The starting design is a 118-residue nanobody that rests its three CDR loops and part of its framework against a Sel1 repeat family protein.

Target sequence: MRICDDQGCSDRPKNQQTFDTSSNASNVDQDARINALKQKAEHDPRAAYDLGLRYFRGDGTRQDSYQALVWMRKAAEGGDLQAQKALGSFYLFGLEEMGADPREAEKWLLMAAGRGDQESKTLLAQARAAKQSDEDYYRWQTEWRPVYYGYWNAGYAYHGYWRERAWYGY

Starting nanobody: EVQLVESGGGLVQPGGSLRLSCAASDYISSFDNIGWYRQAPGKGREFVAAIRSDGSTGYADSVKGRFTISRDNSKNTVYLQMNSLRAEDTAVYYCAAVNFPPVPKLYWGQGTQVTVSS

Predicted structure:
């Protein structure tokens, strides 16, 4: 899952080790990479999770919260555990114009928590607490939303990796 | 109780650089996530960059390629190198650290002002 490259282990190969555009990938190569991922994501929940996460991050594609949610839902419906956690988180905090939905968040977080995911157990408690006070929920959401966006941006690993013009790990 | 102290803010011209520091009173490697957030006047606080305990990093789209987050565990300090600064980068920059289960905890610094003006 984690790919070790130029400065250590990371799943973000074009990241931050050089600010120079001396190019770890060409624009044509990046388009081929994302298009091949899209093809895999149609039928593979692990690839759909990675694609949803790339849309969320703007990694290899323009950032797009709507597409992030669409592909994350497809992955979660396909049984990917990380996607169930991500989708539950996205519904708990709301993505930009999509708004929050604690009831939908509870559904997905319950599935992930039932599979043993500890973070989902904690978030599930918050989704349930939202039923008791809209004001307390919105205060909590406002404080934590930028932090969880940072958390999802800051290194949840991709399932697969791109090597020699092909995707692996699916 | 964890304390975070930001430093390195200031006034800089467009295109300039600043390096922010966030010194922690506890080991930074013990947090699940530590990072930088900013708040411009009249706006909500927004994510800028974060680094996880395993060294992986993430950036907001608006700062990718210009900002670099790094850490020095021996100094309990996280850095934000900000290059090619623009007027829209003007904000108070906050350091925040997060621990998750068993009880999620969020710690904020008091902030350092960054002003980009010609």
């Amino acid at each position: 899952m984690r790919i070790c490259d130029d400065q250590g282990c990371s799943d973000r190969p074009k990241n931050q080790q050089t600010f120079d555009t001396s190019s770890n990938a060409s624009n044509v190569d990046q388009d081929a990479r994302i298009n091949a991922l899209k093809q895999k994501a149609e039928h593979d929940p692990r690839a759909a999770y990675d694609l949803g996460l790339r849309y969320f991050r703007g990694d290899g594609t323009r950032q797009d919260s709507y597409q992030a949610l669409v592909w994350m839902r497809k992955a979660a419906e396909g049984g990917d555990l990380q996607a169930q956690k991500a989708l539950g988180s996205f519904y708990l905090f709301g993505l930009e114009e999509m708004g929050a939905d604690p009831r939908e968040a509870e559904k997905w977080l319950l599935m992930a928590a039932g599979r043993g995911d500890q973070e989902s157990k904690t978030l599930l408690a918050q989704a349930r607490a939202a039923k008791q006070s809209d004001e307390d929920y919105y205060r909590w959401q406002t404080e934590w939303r930028p932090v969880y966006y940072g958390y999802w941006n800051a290194g949840y690993a991709y399932h697969g990796y791109w090597r020699e013009r092909a995707w692996y790990g699916y | 109780e964890v304390q975070l102290v930001e430093s390195g803010g200031g006034l800089v011209q467009p295109g300039g650089s600043l390096r922010l520091s966030c010194a922690a009173s506890d080991y930074i490697s013990s947090f699940d996530n530590i990072g930088w957030y900013r708040q411009a006047p009249g706006k909500g606080r927004e994510f800028v960059a974060a680094i996880r305990s395993d060294g992986s990093t993430g950036y907001a789209d608006s700062v990718k390629g210009r900002f670099t987050i790094s850490r020095d565990n021996s100094k309990n300090t996280v850095y934000l190198q900000m290059n090619s600064l623009r007027a829209e980068d003007t904000a108070v920059y906050y350091c925040a650290a997060v621990n998750f289960p068993p009880v999620p905890k969020l710690y904020w610094g008091q902030g350092t002002q960054v002003t980009v003006s010609s």

All structures and binding effects here are computed predictions, not laboratory measurements. Residues are numbered sequentially along each chain, without an antibody scheme.

The binder's CDR3 lies across target Glu143, Trp144, Val147, Tyr148 and Tyr151, reaching over to Gln118 and Thr122. Binder Asn33 in CDR1 and Arg52 in CDR2 also meet target Tyr151, while framework Tyr37, Phe47 and Trp108 rest along the same target helix. Each candidate is made from, and compared with, the best design so far, called the reference.

## Candidate 1

Binder Val98 touches target Trp144, and binder Phe100 lies against target Tyr148 and Tyr151. After Val98→Arg and Phe100→Ile, does binding go down?

Result: Yes, predicted binding drops sharply, and no reliable bound arrangement emerges. A long, charged arginine may fit poorly on this aromatic surface, but either mutation could be responsible.

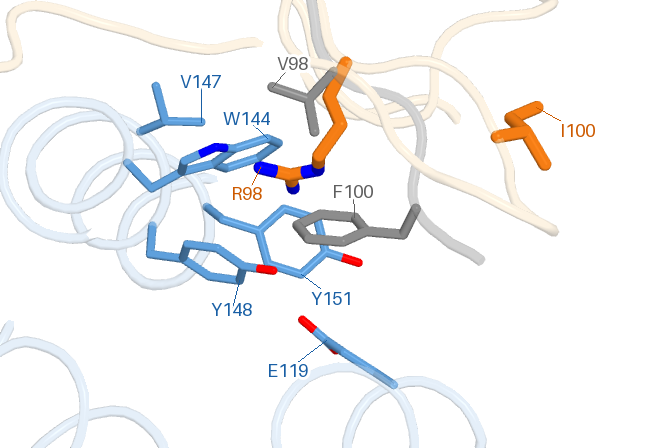
Val98→Arg and Phe100→Ile overlaid on the reference pose, with old side chains gray, new ones orange, and target residues such as Trp144 and Tyr151 blue. Here and below, any dashes link polar atoms that lie close in one sampled model; the text counts only contacts that most of the models share.

## Candidate 2

Phe100→Tyr adds a hydroxyl to the ring touching target Tyr148 and Tyr151. Would you say it makes a weaker binder?

Result: Yes, a weaker one in the prediction. The binder shifts, and its Tyr100 keeps target Tyr151 but loses Tyr148. The hydroxyl may be awkward to accommodate.

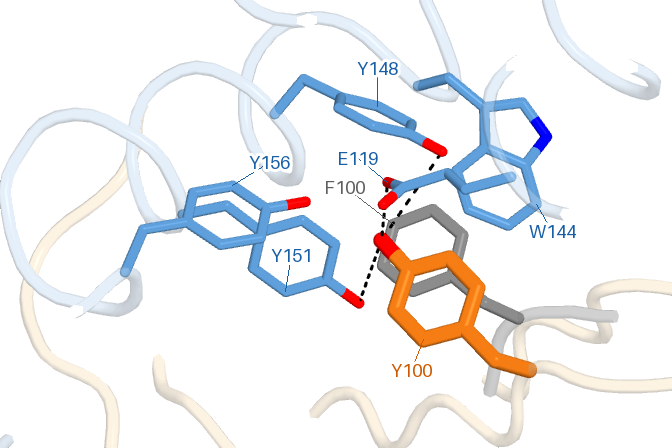
Phe100→Tyr beside target Trp144, Tyr148 and Tyr151.

## Candidate 3

In CDR3, Pro104 sits against target Thr122 and Trp144. Does Pro104→Leu improve binding?

Result: Yes, predicted binding improves, and this becomes the reference. Leu104 keeps both partners, and binder Phe100 gains contact with target Glu119. Leucine may fill the space better, or free the loop to settle differently.

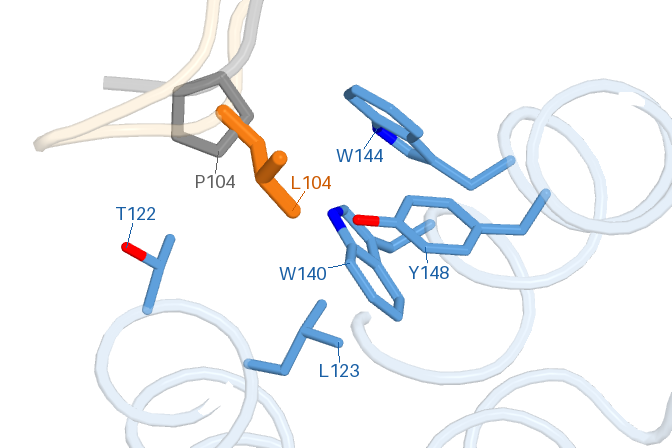
Pro104→Leu with target Thr122, Leu123 and Trp144.

## Candidate 4

CDR2's Ala50 grazes target Ala154, while CDR3's Leu106 rests on target Glu143, Trp144 and Val147. With Ala50→Leu and Leu106→Trp, which way does binding move, if at all?

Result: Steeply downward in the prediction, with no dependable placement of the binder. Both mutations add bulk, so crowding at either site is plausible.

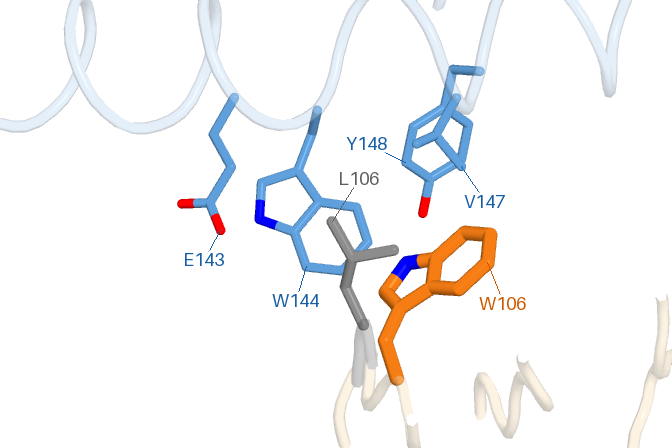
Leu106→Trp near target Glu143, Trp144 and Val147.

## Candidate 5

Binder Leu104 contacts target Thr122 and Trp144. True or false: Leu104→Ile strengthens binding?

Result: False; modelled binding weakens. Yet Ile104 adds target Glu119, Leu123 and Gln126 as neighbours, and its backbone hydrogen-bonds to Gln126. These contacts do not explain the loss, though branching next to the backbone might strain the loop.

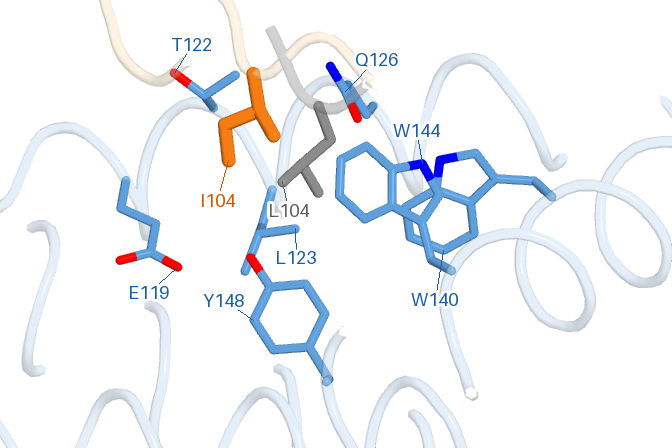
Leu104→Ile among target Thr122, Leu123, Gln126 and Trp144.

## Candidate 6

CDR3's Pro101 leans on target Gln118. Does Pro101→Leu leave binding intact?

Result: Yes, predicted binding is essentially untouched, and the reference stays. Leu101 still meets target Gln118. A new backbone hydrogen bond from binder Phe100 to target Thr122, and contact between binder Leu104 and target Gln126, bring no clear benefit.

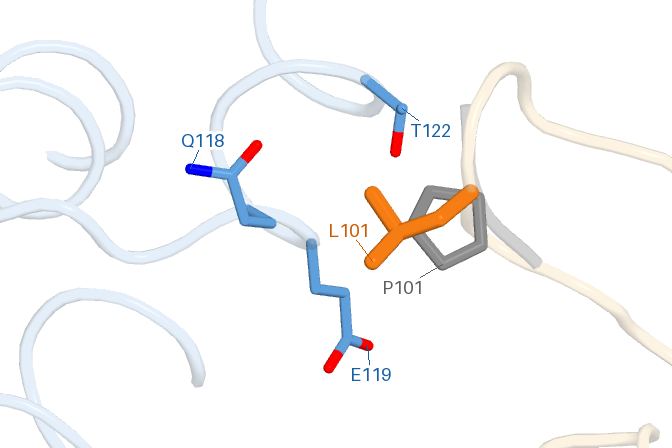
Pro101→Leu beside target Gln118, Glu119 and Thr122.

## Candidate 7

Gly58 in CDR2 only brushes target Asn153 and Ala154. Does binding fall after Gly58→Ala?

Result: Yes, it is predicted to fall. The binder shifts, its Ala58 meets target Ala154, and its Arg52 hydrogen-bonds to the backbone of target Gly155. Perhaps a methyl group offers too little to repay the loss of glycine's flexibility.

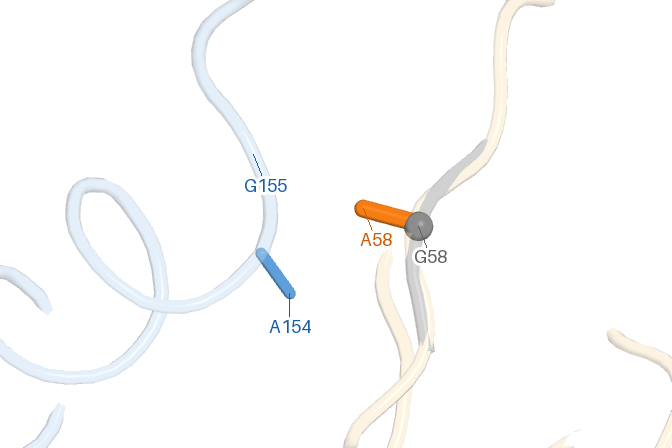
Gly58→Ala near target Ala154 and Gly155, with the old binder overlaid on the new pose.

## Candidate 8

CDR3's Lys105 makes glancing contact with target Trp144. Might Lys105→Ile make this a weaker binder?

Result: Yes, weaker as modelled. Ile105 is just as peripheral, so the contacts offer no explanation. A charged side chain may simply suit this position better than a hydrophobic one.

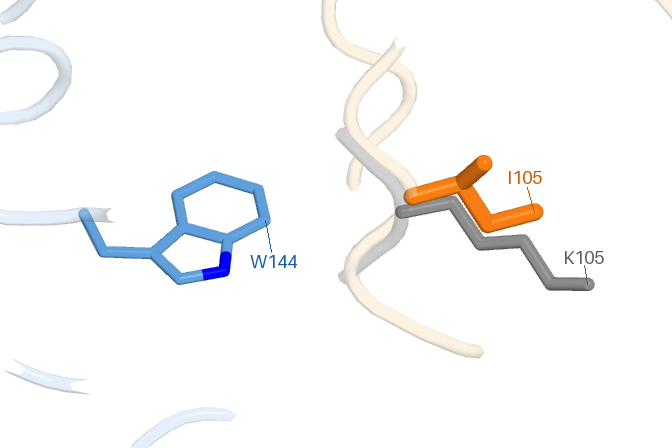
Lys105→Ile with target Trp144.

## Candidate 9

Binder Gly58 skims target Asn153 and Ala154, and binder Leu106 touches target Glu143, Trp144 and Val147. Do Gly58→Phe and Leu106→Ile together improve binding?

Result: Yes, computed binding improves, and both enter the reference. In a shifted pose, Phe58 covers target Tyr151, Ala154 and Gly155, while binder Ile106 and Trp108 let go of target Val147. Binder Asn33 now hydrogen-bonds to target Tyr151, and binder Arg52 to the backbone of target Gly155. The ring plausibly spans a surface that alanine cannot, although the gain belongs to the pair.

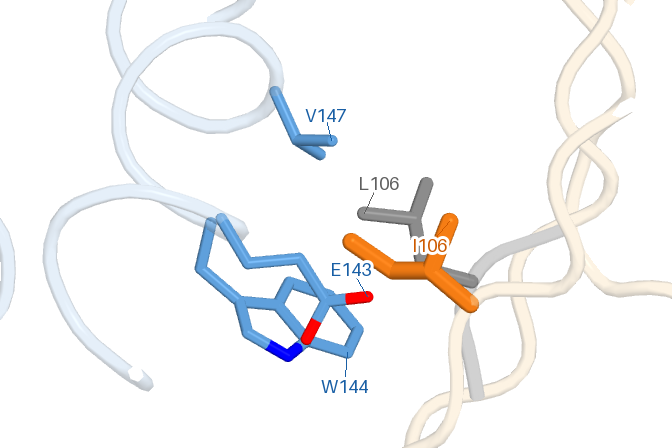
Leu106→Ile beside target Glu143, Trp144 and Val147.

## Candidate 10

Ser56 in CDR2 has no lasting contact with the target. In which direction, if any, does Ser56→Ala move binding?

Result: Downward; predicted binding deteriorates. Ala56 finds no steady partner either, and binder Phe100 loses target Glu119. The effect is presumably indirect, perhaps through the serine hydroxyl's support of CDR2.

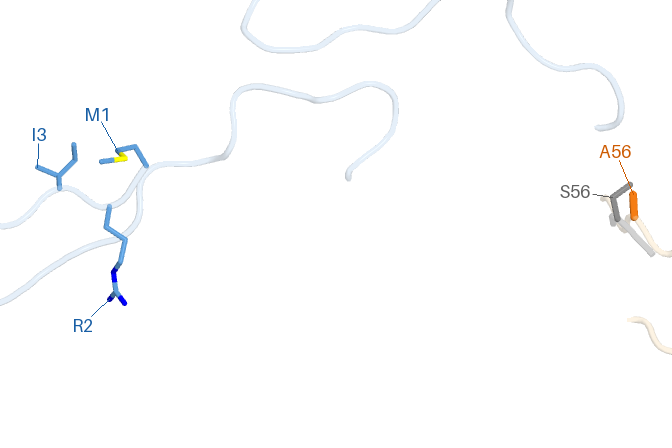
Ser56→Ala with target Met1, Arg2 and Ile3.

## Candidate 11

Binder Phe100 now touches target Glu119, Trp144, Tyr148 and Tyr151. True or false: Phe100→Pro strengthens binding?

Result: True, predicted binding improves, giving a new reference. Pro100 has no persistent target contact, but the backbone of binder Pro102 gains a hydrogen bond to target Thr122. Proline restricts backbone rotation, and a favorable loop shape may outweigh the lost aromatic contacts.

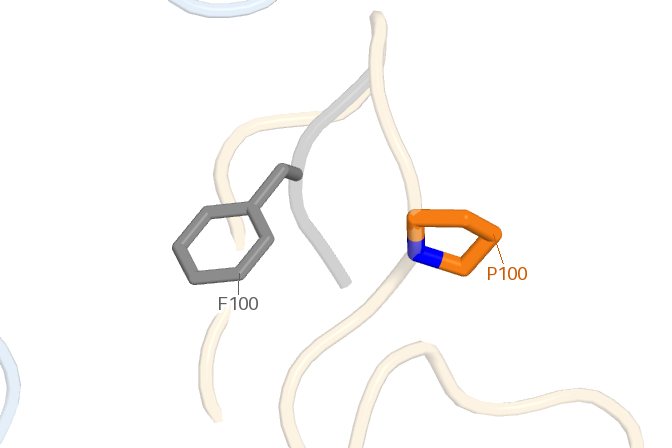
Phe100→Pro, with the old binder overlaid on the new pose and no target residue close enough to draw.

## Candidate 12

Binder Pro102 holds target Thr122 through that backbone hydrogen bond. Does binding survive Pro102→His?

Result: Yes, it is predicted to stay about level, and the reference is kept. His102 lies against target Gln118, while binder Pro101 takes over the bond to target Thr122, which may compensate.

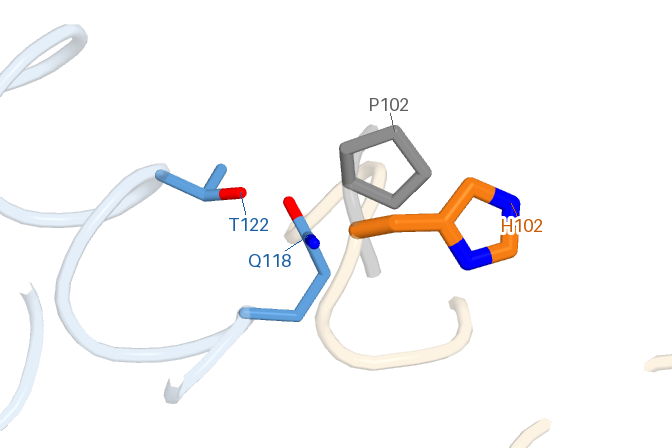
Pro102→His near target Gln118 and Thr122.

## Candidate 13

Binder Pro101 meets target Gln118 and Glu119, and binder Leu104 nestles against target Thr122, Leu123 and Trp144. After Pro101→Thr and Leu104→Ile, does binding go down?

Result: Yes, far down in the prediction. The binder moves, leaving Thr101 grazing target Thr122 and Ile104 holding only target Trp144. Isoleucine is also unfavorable alone in candidate 5, so it probably contributes; threonine's share is unknown.

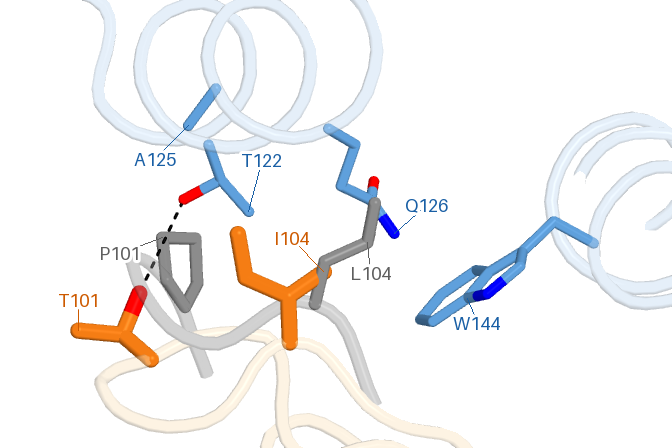
Pro101→Thr and Leu104→Ile near target Thr122 and Trp144, with the old binder overlaid on the new pose.

## Candidate 14

Binder Leu104 bridges target Thr122, Leu123 and Trp144. Would you expect Leu104→Tyr to give a weaker binder?

Result: Not weaker, just about equivalent as modelled, so leucine stays. Tyr104 keeps those partners and hydrogen-bonds to target Glu119 and Tyr148. However, the binder shifts and its Pro102 loses the bond to target Thr122, possibly cancelling the gain.

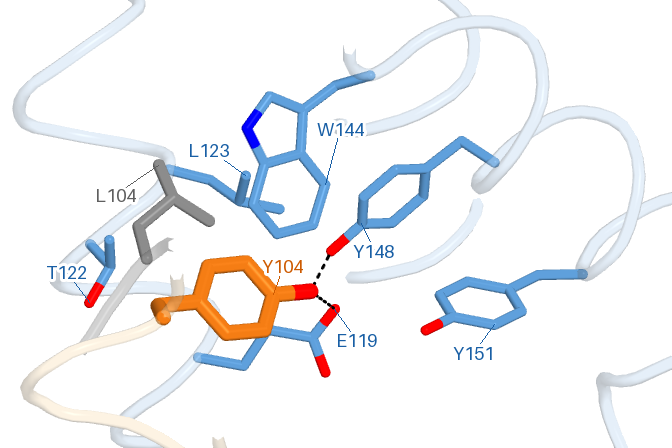
Leu104→Tyr among target Glu119, Trp144 and Tyr148, with the old binder overlaid on the new pose.

## Candidate 15

Binder Phe58 covers target Tyr151, Ala154 and Gly155, while binder Leu104 contacts target Thr122, Leu123 and Trp144. Do the reversions Phe58→Gly and Leu104→Pro improve binding?

Result: No, predicted binding is far worse. The pose changes: Gly58 only skims the target, Pro104 misses target Leu123, and binder Arg52 loses its bond to target Gly155. New contacts from binder Asp32 and Phe47 do not make up for this. The two hydrophobic side chains appear valuable, though their shares cannot be separated here.

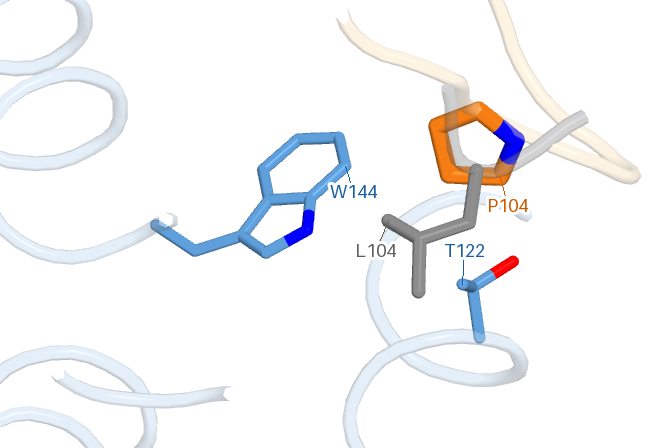
Leu104→Pro near target Thr122 and Trp144, with the old binder overlaid on the new pose.

## Candidate 16

Binder Pro101 rests on target Gln118 and Glu119, and binder Ile106 on target Glu143 and Trp144. Which way, if either, do Pro101→Lys and Ile106→Thr send binding?

Result: Sharply downward in the prediction, leaving no trustworthy complex to inspect. Threonine may be too small and polar beside target Trp144, or lysine may disturb the loop.

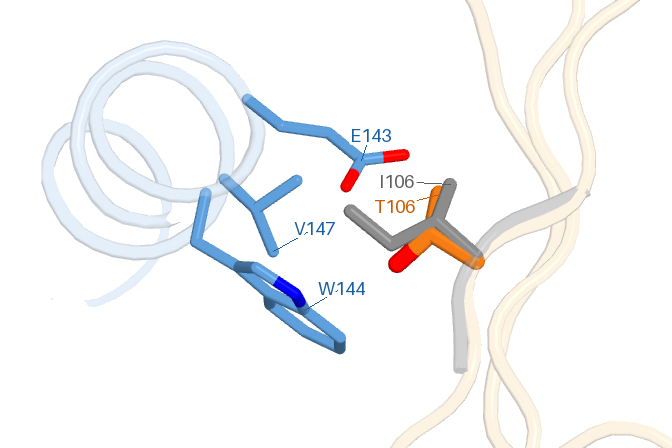
Ile106→Thr overlaid on the reference pose near target Glu143, Trp144 and Val147.

## What the target asks of a binder

The best design is candidate 11, carrying Gly58→Phe, Phe100→Pro, Pro104→Leu and Leu106→Ile. It is predicted to bind far better than the start, with a confidently modelled interface.

Final sequence: EVQLVESGGGLVQPGGSLRLSCAASDYISSFDNIGWYRQAPGKGREFVAAIRSDGSTFYADSVKGRFTISRDNSKNTVYLQMNSLRAEDTAVYYCAAVNPPPVLKIYWGQGTQVTVSS

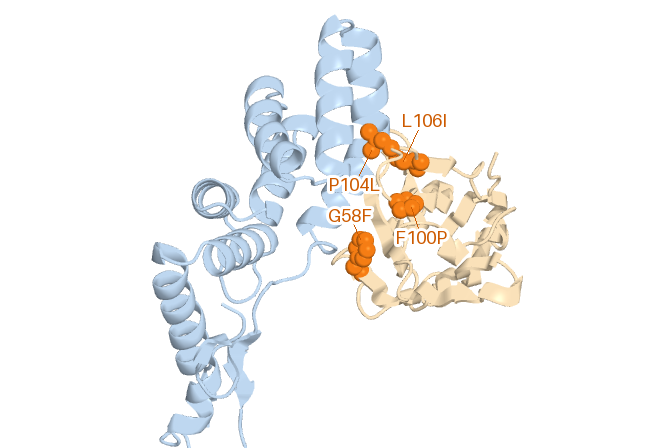
The final complex, with the target pale blue, the binder pale orange and the mutated side chains as orange spheres.

The predictions favor hydrophobic cover over two target patches. Around helical Trp144, the binder supplies aliphatic Val98, Leu104 and Ile106; at position 104, tyrosine does about as well as leucine, while isoleucine and proline do worse. Over target Tyr151 and the loop residues Ala154 and Gly155, it supplies aromatic Phe58, tested only in paired mutations and flanked by hydrogen bonds from binder Asn33 and Arg52. Framework Tyr37, Phe47 and Trp108 complete the surface.

The predictions also favor proline at binder position 100, apparently for loop shape, while positions 101 and 102 tolerate leucine and histidine respectively. They favor keeping polar Ser56 and Lys105 in the binder, despite scant target contact. They disfavor tyrosine at 100, alanine at 58, and the pairs that bring charge to 98, bulk to 50 and 106, or polarity to 101 and 106. On this target, extra contacts alone are a poor guide to predicted binding.